User: The site on Escherichia coli toxin CbtA mixes positively charged side chains with leucines, an isoleucine and a tyrosine. How can an antibody Fv accommodate the charges while covering the nonpolar surface?

Target: MKTLPVLPGQAASSRPSPVEIWQILLSRLLDQHYGLTLNDTPFADERVIEQHIEAGISLCDAVNFLVEKYALVRTDQPGFSACTRSQLINSIDILRARRATGLMTRDNYRTVNNITLGKYPEAK

Starting Fv: VH: QITLKESGPTLVKPTQTLTLTCTFSGFSLSTSDIGVSWIRQPPGKALEWLASIYYDDDKDYNPSLKSRLTVTKDTSKNQVVLTMTNMDPVDTATYYCARRDTGYFDYWGQGTLVTVSS VL: DIQMTQSPSSLSTSVGDRVTITCRASQDISVAVAWYQQKPGKAPKLLIYDLITLQSGVASRFSGSGSGTDFTFTISSLQPEDVATYFCQQLFEDPTTFGQGTKLEIK

Backbone model:
């Protein structure tokens, strides 16, 4: 279960694991905002994801660490941009990614709140 | 073109059961993110969410009222029915049905005022 | 349950003025806030969801901001048709809960 990859854009199972939730959301956020895949980052390795979850690192901080370390530039900014300046993602981007990937359902939204905020340190 | 409309009695005596029907059009309960919800508003007070029902008959109830509430649907008629038992004067409110899209309520009926008095 | 506390409870101001209404959540709800407008005798109308996203057909003079526990709804330049009661909603967990409302009037 924890070793099976989750394909980008697929609907989450009714009870996805913390690692699966990170894979789904990282794939969406990296593609949407930076034009990258999981395989372009250390998060291709499930053990890296597990370590972040165990350390209580928020999903937002994990992405923003990559953005800062590698000087990533957002690709979702149009030629005209009134909202301008940061290459970082924020909690609004996370919430929108959850809506787009089916991680705001009755059965999962509280668990996903906790996992994305770094409040779910249970992993194996 | 999305519409919802509440129907049912406007006057109920204490201890009686309230039954309200929401008739909706322009959408269906066959999509996973969409539900129909009941929300009430006592005169001059905050909105209070009561219940939601979804495509696969999943139901959510406000825990403070759960023992008194039942929500059901009839997909052939595009209707959702709320039943609330043991009505009390404090339950006097305008009752709304609304479409719930991933947590927020994007389309509302006009509401129906239900008065509970002896 | 998460309580949403609005202030002020009522506000009277002039056409063209900037209007600011606040909501405070009883716990950290990140950015999970929506705002509604309700005119007398009418149903609420969704204005803003996901803190900052305008519902289709909503004027750009309406905006939302904040995070954590403190949230602000702003009308940049008040129009006569904006006379209404405004409510915040937390979307962080069920039961979803609403602020008690702020009644906005024109002087």
């Amino acid at each position: 279960m924890k070793t099976l990859p989750v394909l980008p854009g697929q609907a989450a199972s009714s009870r996805p694991s913390p690692v699966e939730i990170w894979q789904i959301l990282l794939s969406r956020l990296l593609d949407q905002h930076y034009g990258l895949t999981l395989n372009d980052t250390p998060f291709a390795d499930e053990r890296v994801i597990e370590q972040h979850i165990e350390a209580g690192i928020s999903l937002c901080d994990a992405v923003n660490f990559l953005v800062e370390k590698y000087a990533l530039v957002r690709t979702d900014q149009p030629g005209f941009s009134a909202c301008t300046r940061s290459q970082l993602i924020n909690s609004i981007d996370i919430l929108r990614a959850r809506r787009a990937t089916g991680l705001m359902t009755r059965d999962n939204y509280r668990t996903v709140n906790n996992i994305t905020l770094g409040k779910y340190p249970e992993a194996k | 073109q999305i519409t919802l409309k509440e129907s049912g009695p406007t006057l109920v005596k204490p201890t009686q059961t309230l039954t309200l029907t929401c008739t909706f059009s322009g959408f269906s309960l066959s999509t996973s993110d969409i539900g129909v919800s009941w929300i009430r508003q006592p005169p001059g007070k905050a909105l209070e969410w009561l219940a939601s029902i979804y495509y696969d008959d999943d139901k959510d109830y406000n825990p403070s009222l759960k023992s008194r509430l039942t929500v059901t649907k009839d997909t052939s008629k595009n209707q959702v029915v709320l039943t609330m038992t043991n009505m009390d004067p404090v339950d006097t409110a305008t009752y709304y049905c609304a479409r719930r899209d991933t947590g927020y309520f994007d389309y509302w009926g006009q509401g129906t005022l239900v008065t509970v008095s002896s | 349950d998460i309580q949403m506390t609005q202030s002020p409870s009522s506000l009277s101001t002039s056409v063209g003025d900037r209007v600011t209404i606040t909501c405070r959540a009883s716990q950290d709800i990140s950015v999970a806030v929506a705002w509604y407008q309700q005119k007398p005798g009418k149903a609420p109308k969704l204005l803003i969801y996901d803190l900052i996203t305008l519902q289709s057909g909503v004027a750009s003079r309406f905006s939302g901001s904040g995070s954590g526990t403190d949230f602000t709804f702003t009308i940049s330049s008040l129009q006569p048709e904006d006379v209404a009661t405004y409510f915040c909603q937390q979307l962080f967990e069920d039961p979803t809960t609403f602020g008690q409302g702020t009644k906005l009037e024109i002087k």

Expert: Burying nonpolar surface generally helps, while burying a charge without a partner is costly. Every structure and binding effect discussed here is computed, not measured. Numbering runs sequentially along each chain. Each candidate is compared with the reference, the best design so far.

User: What happens with heavy-chain T102I and light-chain V31F, A32S and F92A?

Expert: The combination is predicted to be neutral, so the starting Fv remains the reference. In a shifted pose, heavy-chain I102 trades a hydrogen bond to target R99 for packing against M104, T105 and Y109. Light-chain F31 loses target I92, and A92 gives up target N113 and L117, while light-chain S32 supplies a replacement hydrogen bond to N113.

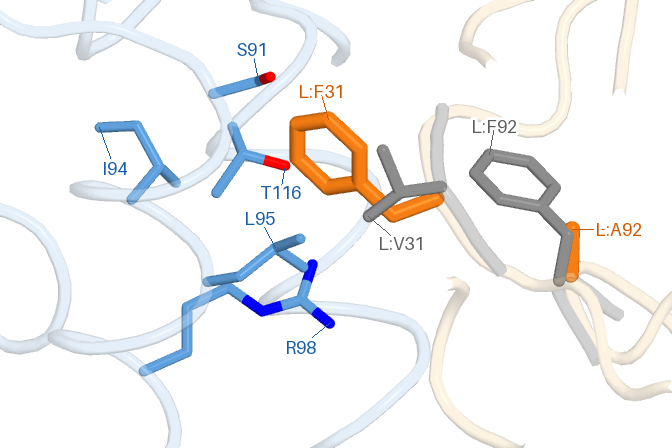
Light-chain V31F and F92A near target S91 and L95, with the old binder overlaid on the new pose, old side chains gray, new ones orange and target residues blue. Dashes in these pictures mark polar contacts in a single prediction; the text goes by what most predictions agree on, which may be fewer bonds.

User: And heavy-chain D58N and D60Q with light-chain D94Y?

Expert: This is predicted to be severely damaging. Heavy-chain D58 originally lies near the like-charged target D107, and light-chain D94 has a backbone hydrogen bond with target Y109. No reliable pose emerges, but removing three acids plausibly suits this basic site poorly.

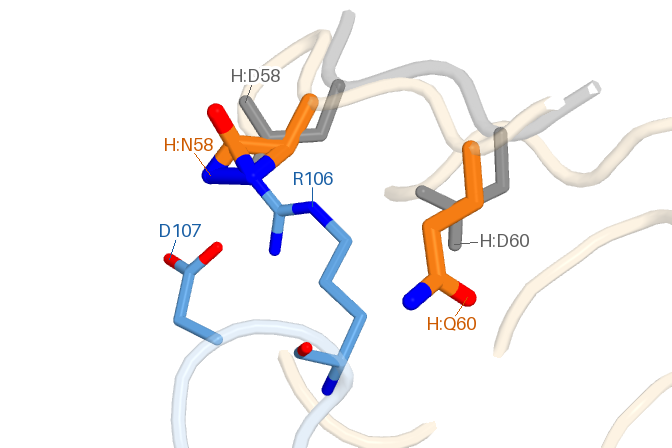
Heavy-chain D58N and D60Q with target R106 and D107.

User: What about heavy-chain G103T with light-chain S30D and L51F?

Expert: They are predicted to be tolerated, without replacing the reference. Heavy-chain T103 reaches target Y109, light-chain D30 hydrogen-bonds to target S91, and light-chain F51 keeps leucine's contact with target I92. The pose moves, and heavy-chain T102 loses its bond to target R99, perhaps offsetting the gains.

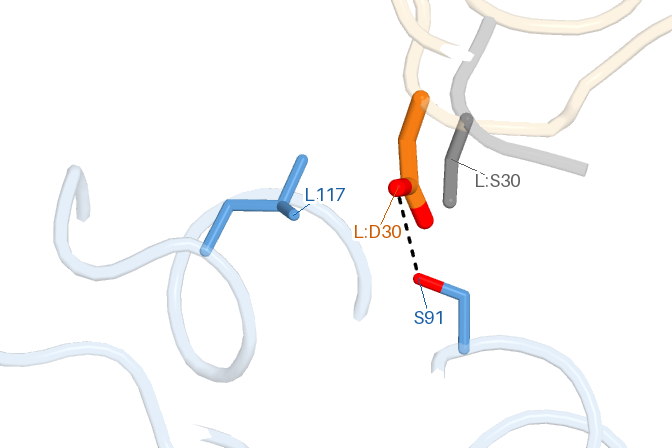
Light-chain S30D with target S91 and L117.

User: How do heavy-chain K59W and Y104E fare with light-chain V31Q?

Expert: A strongly deleterious effect is predicted. Light-chain V31 normally rests against target S91, I92 and L95, a largely nonpolar patch that glutamine may suit poorly. Without a dependable pose, the cause stays uncertain.

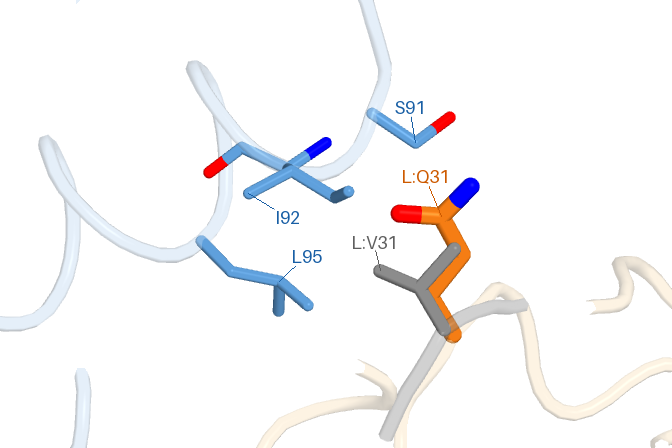
Light-chain V31Q with target S91, I92 and L95.

User: What does light-chain F92A do alone?

Expert: It is predicted to be neutral, and the reference stands. Phenylalanine covers target N113 and L117, whereas alanine only grazes R110. The pose shifts and light-chain T53 gains a hydrogen bond to target R99, possibly compensating.

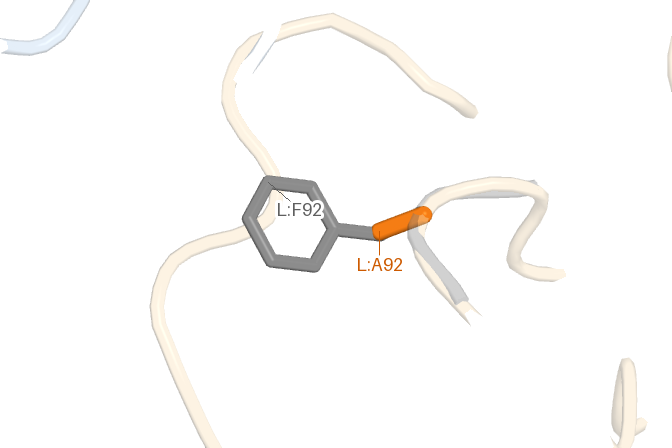
Light-chain F92A, with the old binder overlaid on the new pose.

User: And heavy-chain D101H with light-chain S30D and L51A?

Expert: This candidate is predicted to be damaging. Light-chain D30 gains target S91 and L117, but light-chain A51 loses target I92, and heavy-chain 101 makes no lasting contact either way. Contacts around target R99 also rearrange, leaving no clear culprit.

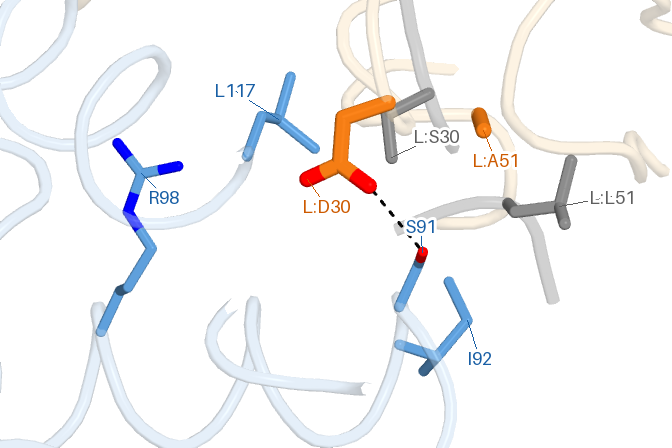
Light-chain S30D and L51A with target S91, I92 and L117.

User: What about heavy-chain Y54W, T102I and G103Y?

Expert: Together they are predicted to be advantageous, and this becomes the reference. Two previously unengaged positions now reach the target: W54 lies against target R106, and Y103 against target Y109. Heavy-chain I102 exchanges the bond to target R99 for packing on T105 and Y109. Broader coverage of this loop and helix probably explains the gain.

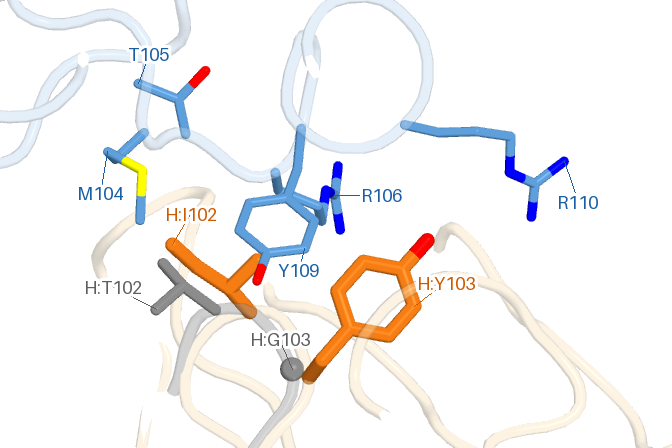
Heavy-chain T102I and G103Y near target T105, R106 and Y109, with the old binder overlaid on the new pose.

User: How about heavy-chain S32E, W54D and I102H with light-chain D28I?

Expert: The set is predicted to be deleterious. Heavy-chain D54 loses target R106, and H102 loses the packing on target T105 and Y109. Heavy-chain E32 adds contacts but brings its charge near target D107. Light-chain I28 swaps a backbone hydrogen bond with target K119 for contact with L117.

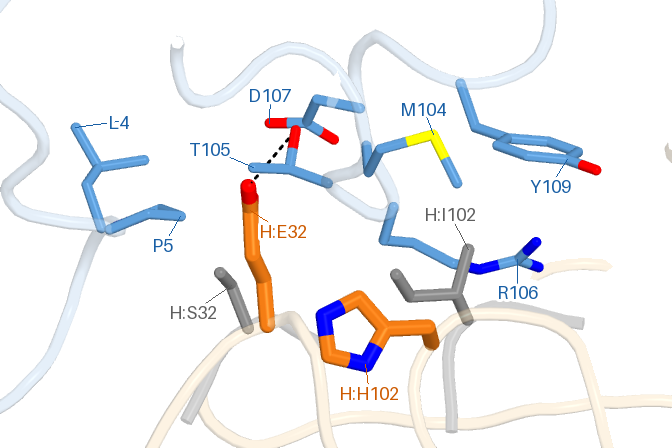
Heavy-chain S32E and I102H with target T105, R106, D107 and Y109.

User: And heavy-chain T31Q and W54E with light-chain L51V?

Expert: These are predicted to be tolerated, leaving the reference unchanged. Heavy-chain E54 still lies against target R106 and adds a salt bridge, suggesting that glutamate has the reach that aspartate lacks. Light-chain V51 loses target I92, and heavy-chain Q31 stays unengaged.

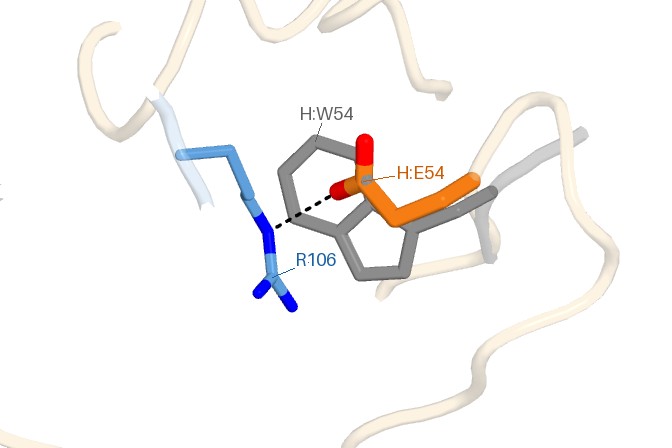
Heavy-chain W54E with target R106.

User: What does light-chain F92A do on this reference?

Expert: Here it is predicted to be beneficial, and it is carried forward. Alanine gives up target N113 and L117 for a backbone hydrogen bond with R110, while heavy-chain Y103 gains packing and a hydrogen bond to the backbone of target R106. Since the same mutation is neutral in the starting Fv, removing the ring may help by letting the remodelled heavy chain settle.

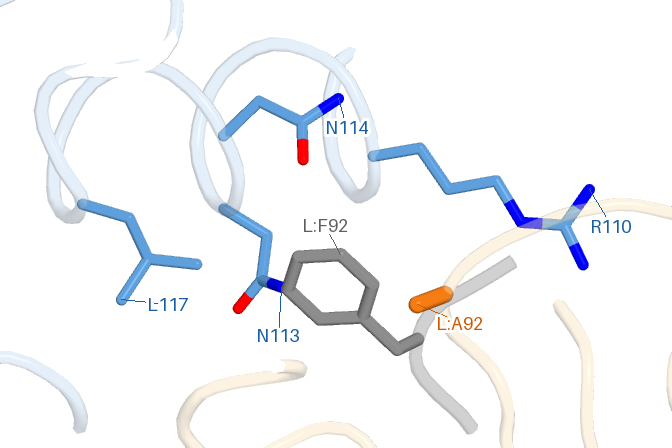
Light-chain F92A with target R110, N113 and L117.

User: What about heavy-chain R100S, D101H and D106N with light-chain L51A?

Expert: They are predicted to be slightly advantageous, and all four join the reference. Heavy-chain S100 removes a positive charge near target R110, plausibly easing repulsion, though no candidate isolates it. Heavy-chain 101 and 106 have no stable target contact before or after, and light-chain A51 relinquishes target I92.

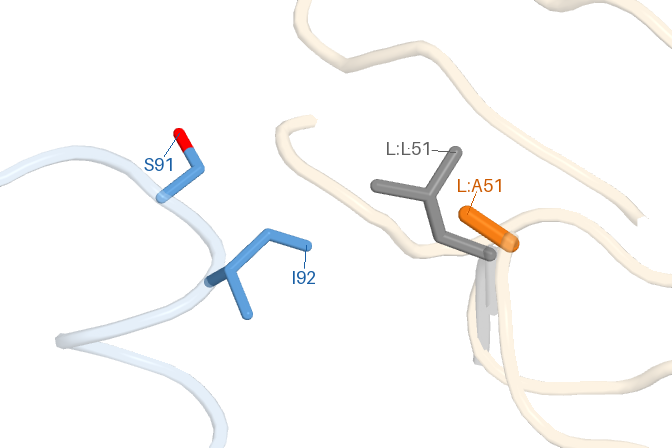
Light-chain L51A with target S91 and I92.

User: And heavy-chain Y103Q with light-chain I29Y and S30I?

Expert: The effect is predicted to be severely deleterious. Heavy-chain Q103 keeps target Y109 but loses tyrosine's contacts with R106 and R110. As the pose shifts, the first light-chain loop also loses hydrogen bonds to target N113 and K119, so either chain could be responsible.

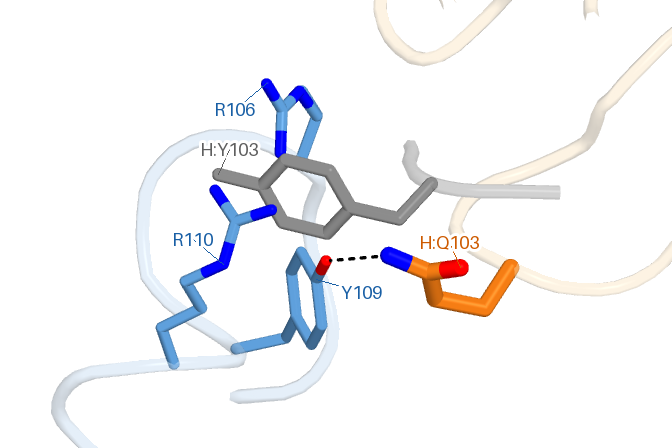
Heavy-chain Y103Q with target R106, Y109 and R110.

User: How do light-chain Q27D, L91E and D94N fare?

Expert: A neutral result is predicted, and they are not kept. D27 turns a hydrogen bond with target K119 into a salt bridge, and E91 adds a hydrogen bond to target Y109. N94 forfeits the salt bridge with target R110, so the changes may cancel.

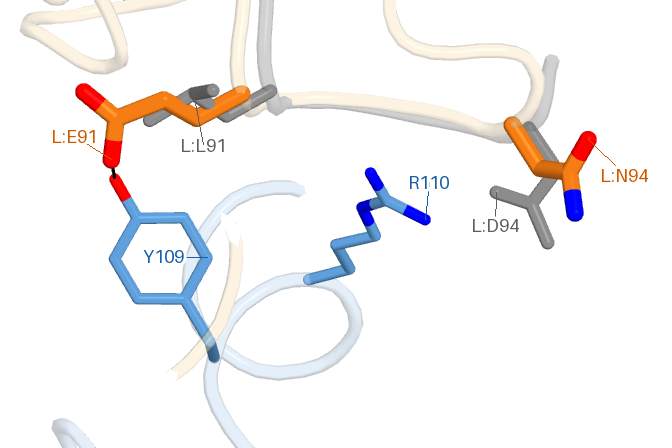
Light-chain L91E and D94N with target Y109 and R110.

User: What about heavy-chain Y103T with light-chain A32G and A92F?

Expert: This is predicted to be damaging. Heavy-chain T103 retains only target Y109, which light-chain G32 no longer reaches. Light-chain F92 recovers target N113 and L117, apparently too little to compensate.

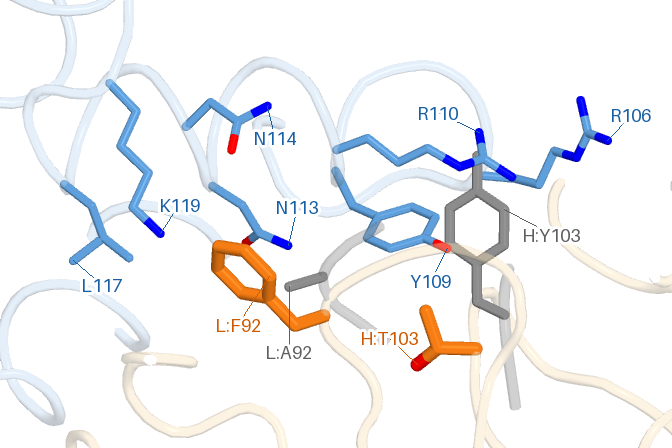
Light-chain A92F and heavy-chain Y103T with target R106, Y109, N113 and L117.

User: And heavy-chain W54E and Y103D with light-chain I29Q and V31L?

Expert: The candidate is predicted to be strongly damaging. Heavy-chain E54 and D103 form salt bridges with target R106 and R110, respectively, and both light-chain positions keep their contacts. However, tyrosine's broad packing disappears, and heavy-chain D33 loses target T105 and R106. Charge pairing seems a poor substitute for that fit.

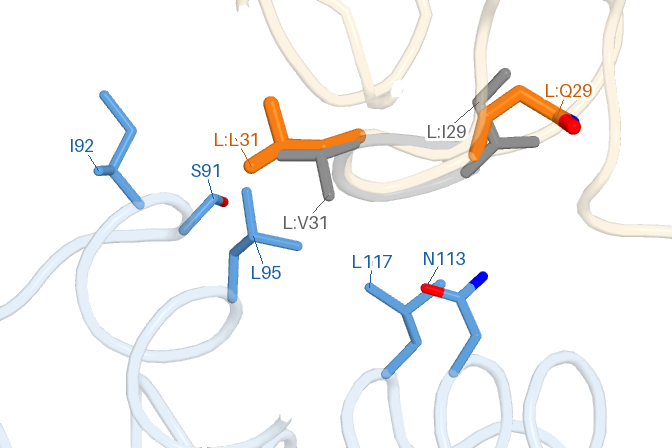
Light-chain V31L and I29Q with target S91, I92, L95 and N113.

User: What does heavy-chain I102A do alone?

Expert: It is predicted to be tolerated, and the reference keeps isoleucine. Packing against target T105, R106 and Y109 dwindles to glancing contacts, while heavy-chain Y55 gains a hydrogen bond to target D107. Bulk at heavy-chain 102 therefore appears dispensable here.

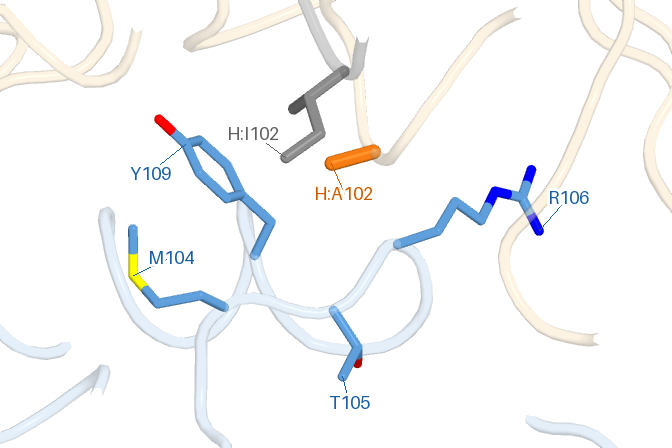
Heavy-chain I102A with target M104, T105, R106 and Y109.

User: Which design comes out best overall?

Expert: It carries heavy-chain Y54W, R100S, D101H, T102I, G103Y and D106N with light-chain L51A and F92A. Together these are predicted to be strongly beneficial relative to the start, with a confidently modelled interface.

Final Fv: VH: QITLKESGPTLVKPTQTLTLTCTFSGFSLSTSDIGVSWIRQPPGKALEWLASIWYDDDKDYNPSLKSRLTVTKDTSKNQVVLTMTNMDPVDTATYYCARSHIYYFNYWGQGTLVTVSS VL: DIQMTQSPSSLSTSVGDRVTITCRASQDISVAVAWYQQKPGKAPKLLIYDAITLQSGVASRFSGSGSGTDFTFTISSLQPEDVATYFCQQLAEDPTTFGQGTKLEIK

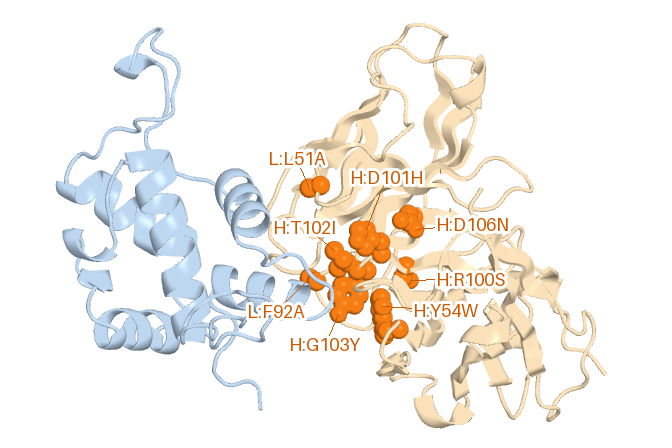
The final complex, with the target pale blue, the binder pale orange and side chains that differ from the start as orange spheres.

User: What does this target want from a binder?

Expert: The predictions favor tyrosine at heavy-chain 103, spanning target R106, Y109 and R110. Every candidate replacing it fares worse, although each also carries other mutations. Heavy-chain 54 appears to suit a side chain that reaches target R106, such as tryptophan or glutamate.

Around these, the favored design pairs acids with target arginines: heavy-chain D58 and D60 with R106, light-chain D50 with R99, and light-chain D94 with R110. Nonpolar light-chain V31 and I52 cover the helix bearing target L95, while light-chain 27 to 29 hydrogen-bond with target N113 and K119. Alanine is favored at light-chain 92 once the heavy chain is remodelled.

The predictions discourage stripping the acids that face the target or sacrificing broad aromatic packing for a salt bridge. More tentatively, they favor keeping positive charge away from target R110.